# Editing a minibinder against the ferric uptake regulation protein

The target is the ferric uptake regulation protein from Rhodobacterales.

Target sequence: MDKLTPIFELRDMLRQLERDVGLDDLSRTERDVLLAAHSLTARVGDAISTEQMRNHALLEPVAQATLYRAIRTLLGHGLLERAGQSKARNYVVRSDLVGKDLQQS

Starting minibinder sequence: SERIRRAIEGLKSQVREAYERYKDLSPRLASVAERLLRFLDRQERILVAQPNKELAMASVDAIAELINEILQMMALYADDVRAADANQ

The predicted pose of the binder on its target:
Amino acid sequence: MDKLTPIFELRDMLRQLERDVGLDDLSRTERDVLLAAHSLTARVGDAISTEQMRNHALLEPVAQATLYRAIRTLLGHGLLERAGQSKARNYVVRSDLVGKDLQQS
Amino acid sequence: SERIRRAIEGLKSQVREAYERYKDLSPRLASVAERLLRFLDRQERILVAQPNKELAMASVDAIAELINEILQMMALYADDVRAADANQ
């Protein structure tokens, strides 16, 4: 009983942060892709490849098809943006999070 | 019990680094870091007193996993705050 109370406290804090950044409607995989890409970003605006994401520990168990679907969803939300024209495999994290405003507009 | 204390202290160190990194950026992130430190203080006392040391270490492992997720989300929130400040 008491062992579960600490875990629920931490999960509540995590869910509050997820809501604050507008990530509460994402799947677990979509959230993990965004977090992996963000952790790989050295400077705001740096492009991250799908190969870098696949090598990230959070995404190690994620099948390639599942990864690309999650990327597509994040692109649709505006949380990722394609870097350049023809590669299609490099992305920038939009951590300025236009999610609420973009969805509203 | 010394292993438990050492593990908890390692987590506190990570949270303190996050506190220092974000305290001037966001009062909310500073508050989250402070809550995590108070949480870890409570858990250290409880888990050191736990007679079943394997169970105590398993609890430490579960706590560490969730705290690492919170720290990663805090970093993303920090970037969101920085972007909002730049757009003022």

Every structure here is a prediction, and every binding outcome is inferred from those structures rather than measured.

Trial 1. The edit is I70→D, in the binder's third helix. Of the starting design and this variant, the starting design is the better predicted binder. I70 rests against the target's L10 and L14, whereas with aspartate there the binder cannot be placed reliably on the target. Burying a carboxylate between leucines probably strips it of water without offering a polar partner. The starting sequence remains the working design.

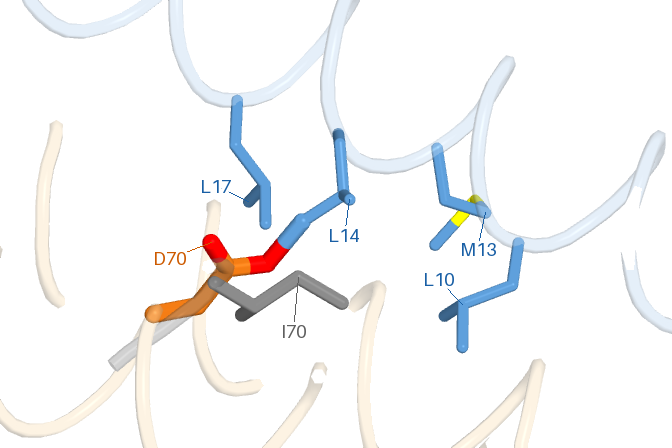
I70→D beside target L10, M13, L14 and L17, with the old side chain in gray, the new one in orange and target residues in blue. The close-ups each come from a single predicted structure, whose polar contacts are dashed; the text follows the consensus of the predictions, so the two can differ.

Trial 2. The complex bearing L66→Y, also in helix 3, is predicted to be about as tight as that of the working design. Tyrosine touches the same target residues as leucine: I7, L10 and R11. Nearby, binder E69 comes close to the like-charged target E18. The site seems to have room for an aromatic ring without rewarding it, and L66 stays.

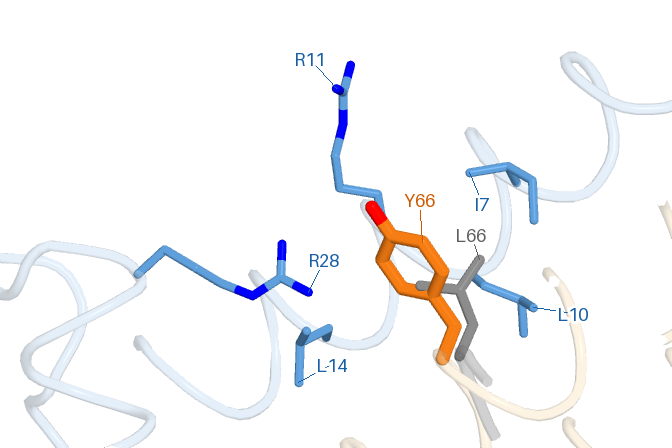
L66→Y with target I7, L10, R11, L14 and R28.

Trial 3. Once Q72→L is introduced in helix 3, the design is predicted to bind more tightly. Glutamine only grazes target L35 and L58, and leucine does much the same while also brushing S39, so the contacts alone explain little. A nonpolar side chain may simply be a better neighbor for two leucines than an amide that needs hydrogen bonds. The working design takes on L72.

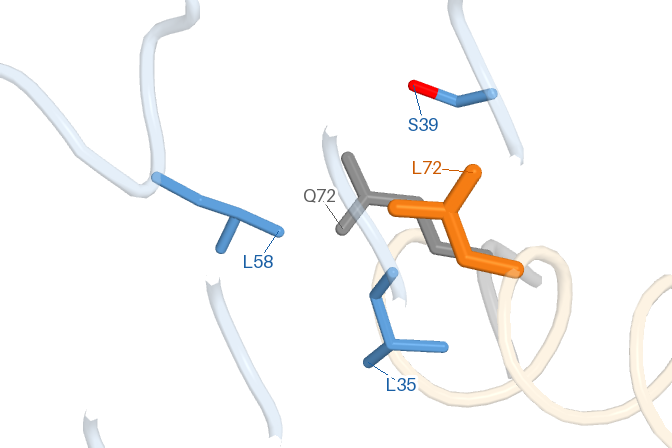
Q72→L near target L35, S39 and L58.

Trial 4. The variant combining R35→M in helix 2 with A83→T in helix 3 is expected to bind far less tightly than the working design. Binder R35 lies against target M13, and A83 against D96 in a target loop. After the edits, no dependable complex emerges. Losing the arginine's charge or crowding the loop with a branched threonine could be responsible, but the pair does not separate these effects. Neither edit is kept.

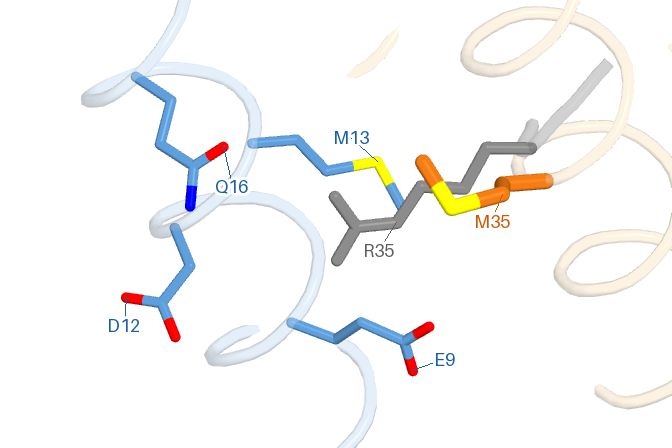
R35→M with target E9, D12, M13 and Q16.

Trial 5. With F39→W applied in helix 2, predicted binding is maintained. Both rings cover target P6, E9 and L10, and tryptophan adds a hydrogen bond to E9. Elsewhere, binder E69 gains contact with target L58, while binder I63 loses its contact with target L10. The gains and the loss may cancel, so an extra hydrogen bond need not mean a better design. F39 stays.

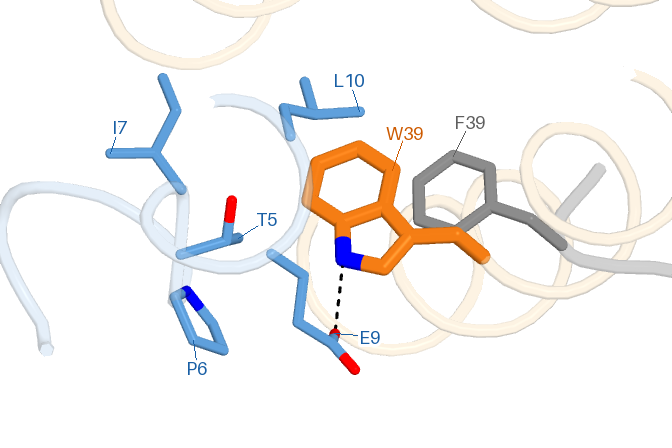
F39→W among target T5, P6, I7, E9 and L10.

Trial 6. Between the working design and the S59→D variant, neither is the better predicted binder. This helix 3 serine only skims target K3, and aspartate makes similarly faint contact with K3 and I7. Binder L76 also loses its contact with target V98. An acid near a lysine might be expected to help, but no salt bridge appears, perhaps because both remain well solvated at the edge of the interface. S59 is retained.

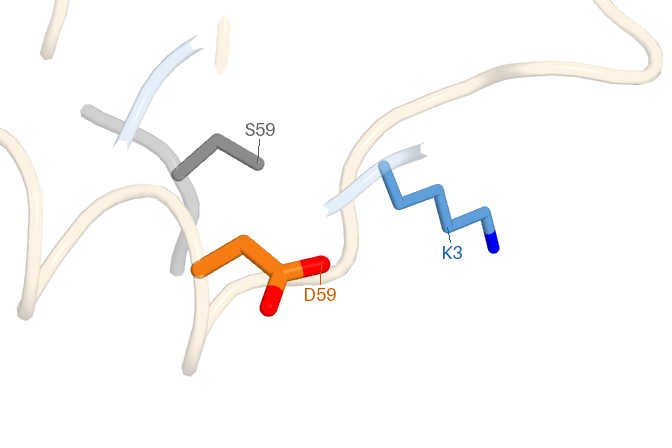
S59→D near target K3.

Trial 7. The complex formed with L36→S, in helix 2, is predicted to be far looser than that of the working design. L36 sits against target M13, and the serine variant has no well-defined binding position. A short, polar serine cannot supply leucine's hydrocarbon surface and is less favorable in a helix, so both the contact and the binder's own fold may suffer. The working design keeps L36.

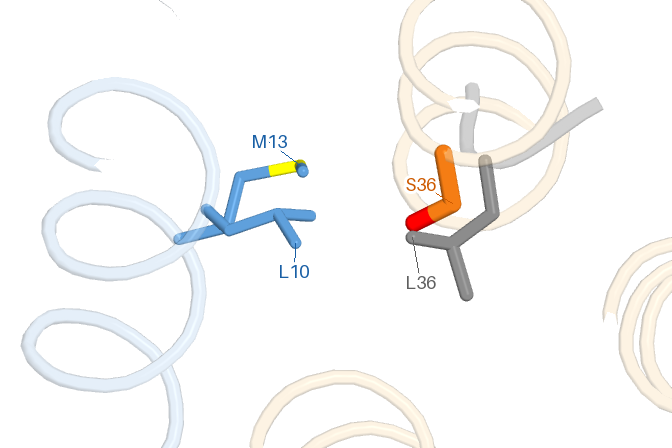
L36→S with target L10 and M13.

Trial 8. Once A84→L is introduced near the end of helix 3, the design becomes a weaker binder in the prediction. A84 touches target Q103, while leucine holds no consistent contact with the target. The larger side chain may not fit where the methyl group sits, a reminder that added hydrophobic bulk needs somewhere to go. The edit is dropped.

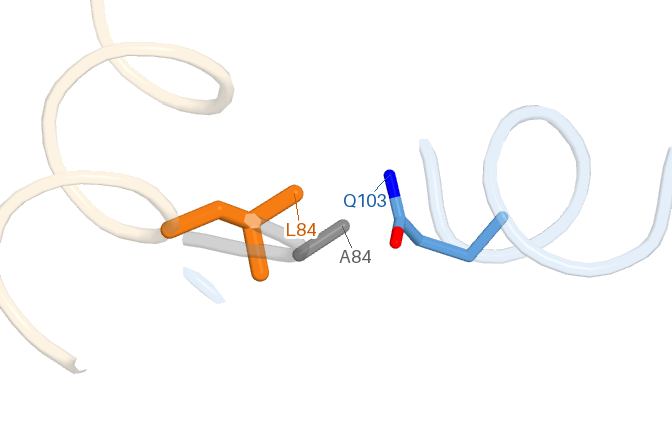
A84→L near target Q103.

Trial 9. Taken together, L36→F in helix 2 and L66→V in helix 3 give a variant expected to bind far less tightly than the working design. Binder L36 contacts target M13, and L66 spans target I7, L10 and R11; the variant yields no trustworthy arrangement of the two proteins. Phenylalanine may be too bulky at 36, or valine too short and too poor a helix former at 66. Neither is tested alone, and both leucines stay.

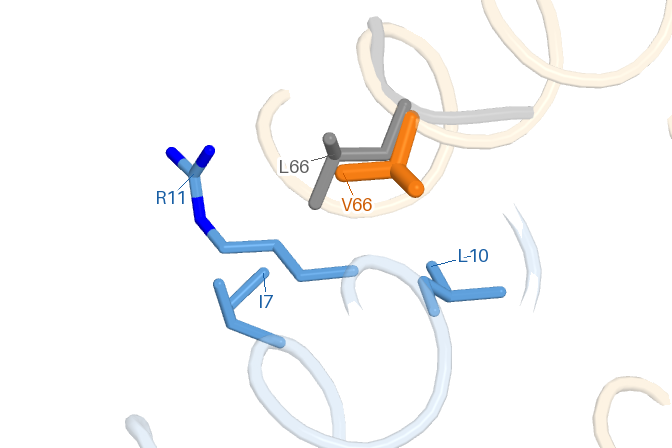
L66→V with target I7, L10 and R11, the variant superimposed on the working design's pose.

Trial 10. With L72→I applied in helix 3, predicted binding is greatly reduced. L72 makes only light contact with target L35, S39 and L58, yet its isomer leaves the binder without a reliable placement. Such light contacts do not account for so large a loss. Isoleucine branches next to the backbone, which may suit the helix or the available space less well, so shape seems to matter here as well as hydrophobicity. L72 stays.

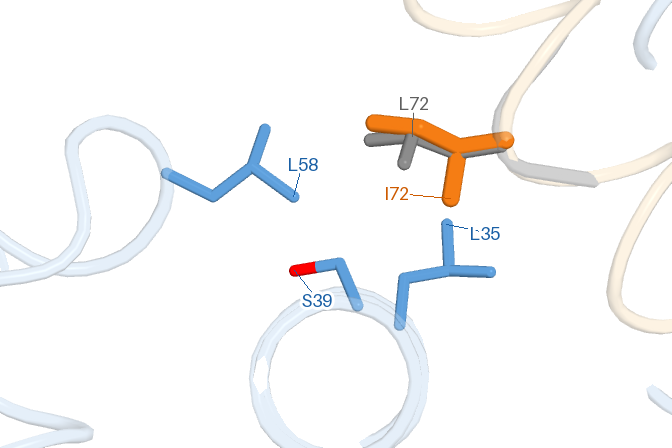
L72→I with target L35, S39 and L58, the variant overlaid on the working design's pose.

Trial 11. The edits are E69→R and D85→R, both in helix 3. Of the working design and this variant, the variant is by far the better predicted binder. E69 lies against target L14 and forms a salt bridge with target R28. R69 keeps the L14 contact, adds target L58 and pairs with target D32 instead, although it remains near the positive target R28. Neither residue at binder position 85 holds a lasting target contact. The contacts point to position 69, but an effect of R85 on overall charge or helix stability cannot be excluded. Both edits enter the working design.

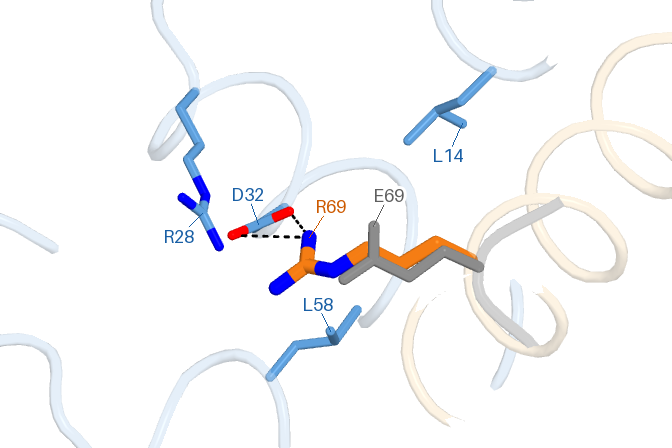
E69→R among target L14, R28, D32 and L58.

Trial 12. The complex formed by the binder bearing V32→M, in helix 2, is predicted to be about as tight as that of the working design. Valine touches target L17, and the longer methionine reaches target M13 as well. The cost of holding a flexible side chain still may offset the added contact. V32 is retained.

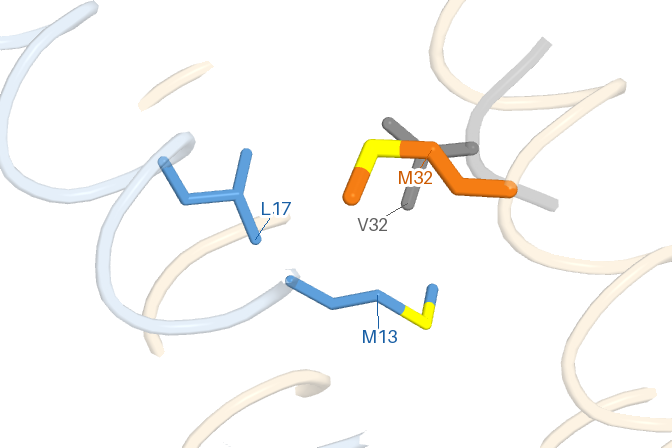
V32→M with target M13 and L17.

Trial 13. Once D79→N is introduced in helix 3, the design is predicted to be a far weaker binder. D79 forms a hydrogen bond with target H38. Asparagine loses that bond and merely brushes target D96 and L97, while binder L76 loses contact with target L34. Since the two side chains are nearly the same size, the carboxylate itself probably matters, as a stronger hydrogen bond acceptor for the histidine. D79 stays.

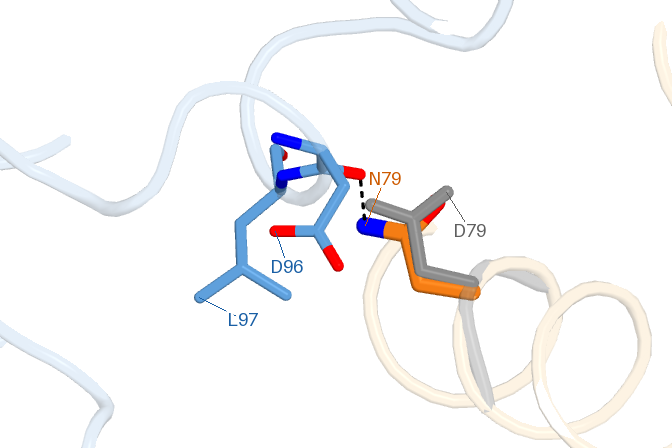
D79→N near target D96 and L97, with the earlier binder superimposed on the new pose.

Trial 14. The variant carrying L76→N and D79→Q, both in helix 3, is expected to bind far less tightly than the working design. L76 leans on target L34 and H38, and D79 hydrogen bonds to that same histidine. With the two amides, the modelled complex is too uncertain to read. The pair removes both nonpolar surface and a charged acceptor around H38. The result agrees with the previous trial, though the share of each edit is unknown. Both are discarded.

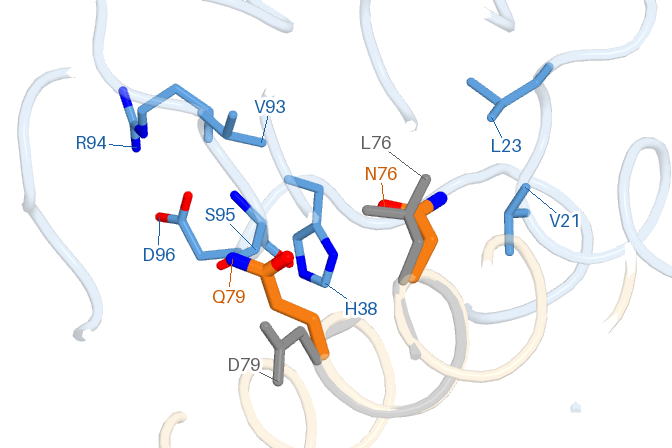
L76→N and D79→Q with target V21, L23, H38 and V93 through D96, the variant overlaid on the working design's pose.

Trial 15. With R69→W and I70→M applied in helix 3, predicted binding is reduced. The binder shifts on the target. W69 keeps target L14 but gives up L58 and the salt bridge to D32, instead touching L26, R31, L34 and L35 and hydrogen bonding to E18. M70 also keeps target L14 and trades L10 for M13. In helix 2, binder V32 loses target L17, L36 moves from target M13 to L10, and F39 loses target E9. Binder I46 reaches target K3, and binder E65 approaches the like-charged target D32. The new local contacts seem to come at the expense of the wider fit, though neither edit can be blamed alone. The working design is unchanged.

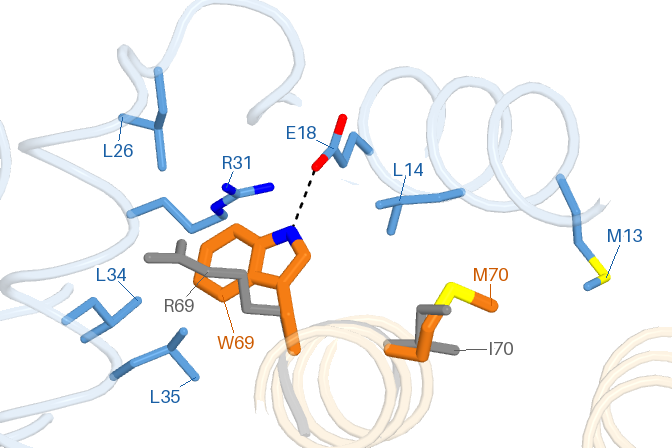
R69→W and I70→M with target M13, L14, E18, L26, R31, L34 and L35, the earlier binder superimposed on the new pose.

Trial 16. Of the working design and the D80→A variant, the better predicted binder is the variant. This helix 3 aspartate hovers near target V21 and the stretch from S95 to V98, hardly touching them. Alanine settles against target V98, and binder L76 gains contact with target L35. Removing a negative charge from beside valines and the acidic D96 probably helps, as may alanine's preference for helices. A80 joins the working design.

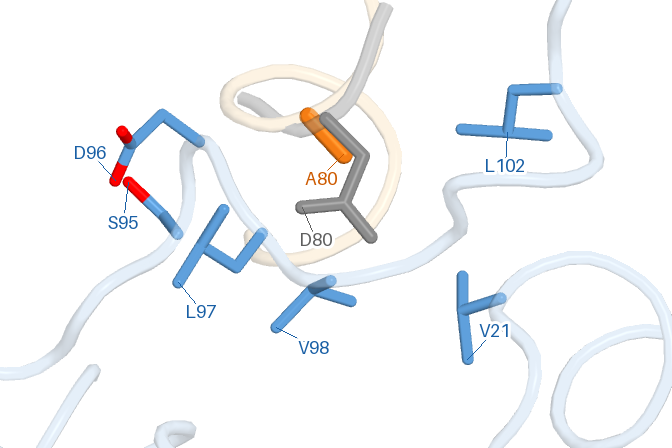
D80→A with target V21, S95, D96, L97, V98 and L102.

The best design overall carries E69→R, Q72→L, D80→A and D85→R, and is predicted to bind far better than the start, with a confidently modelled interface.

Final sequence: SERIRRAIEGLKSQVREAYERYKDLSPRLASVAERLLRFLDRQERILVAQPNKELAMASVDAIAELINRILLMMALYADAVRAARANQ

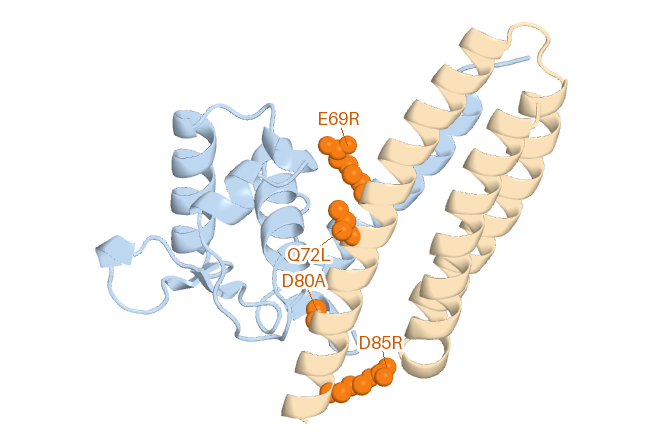
The final complex, with the target in pale blue, the binder in pale orange and side chains that differ from the start as orange spheres.

Against this target, the predictions favor a nonpolar face on binder helices 2 and 3 that covers target L10, M13, L14 and L17. Binder V32, L36, F39, I63, L66, I67, I70 and M73 supply it, flanked by salt bridges from binder R28 to target D20 and from binder R42 to target E9. Serine at 36 and aspartate at 70 are disfavored, while the larger side chains tried at 32, 39 and 66 are tolerated without benefit.

Along helix 3, the predictions favor arginine at 69 reaching target D32 (tested together with R85), leucine rather than glutamine or isoleucine at 72, and L76 and D79 meeting target H38. Alanine is preferred over aspartate at 80 and over leucine at 84. They argue against putting polar groups into the hydrophobic center, replacing the carboxylate at 79 with an amide, and adding bulk that shifts the binder away from its other contacts.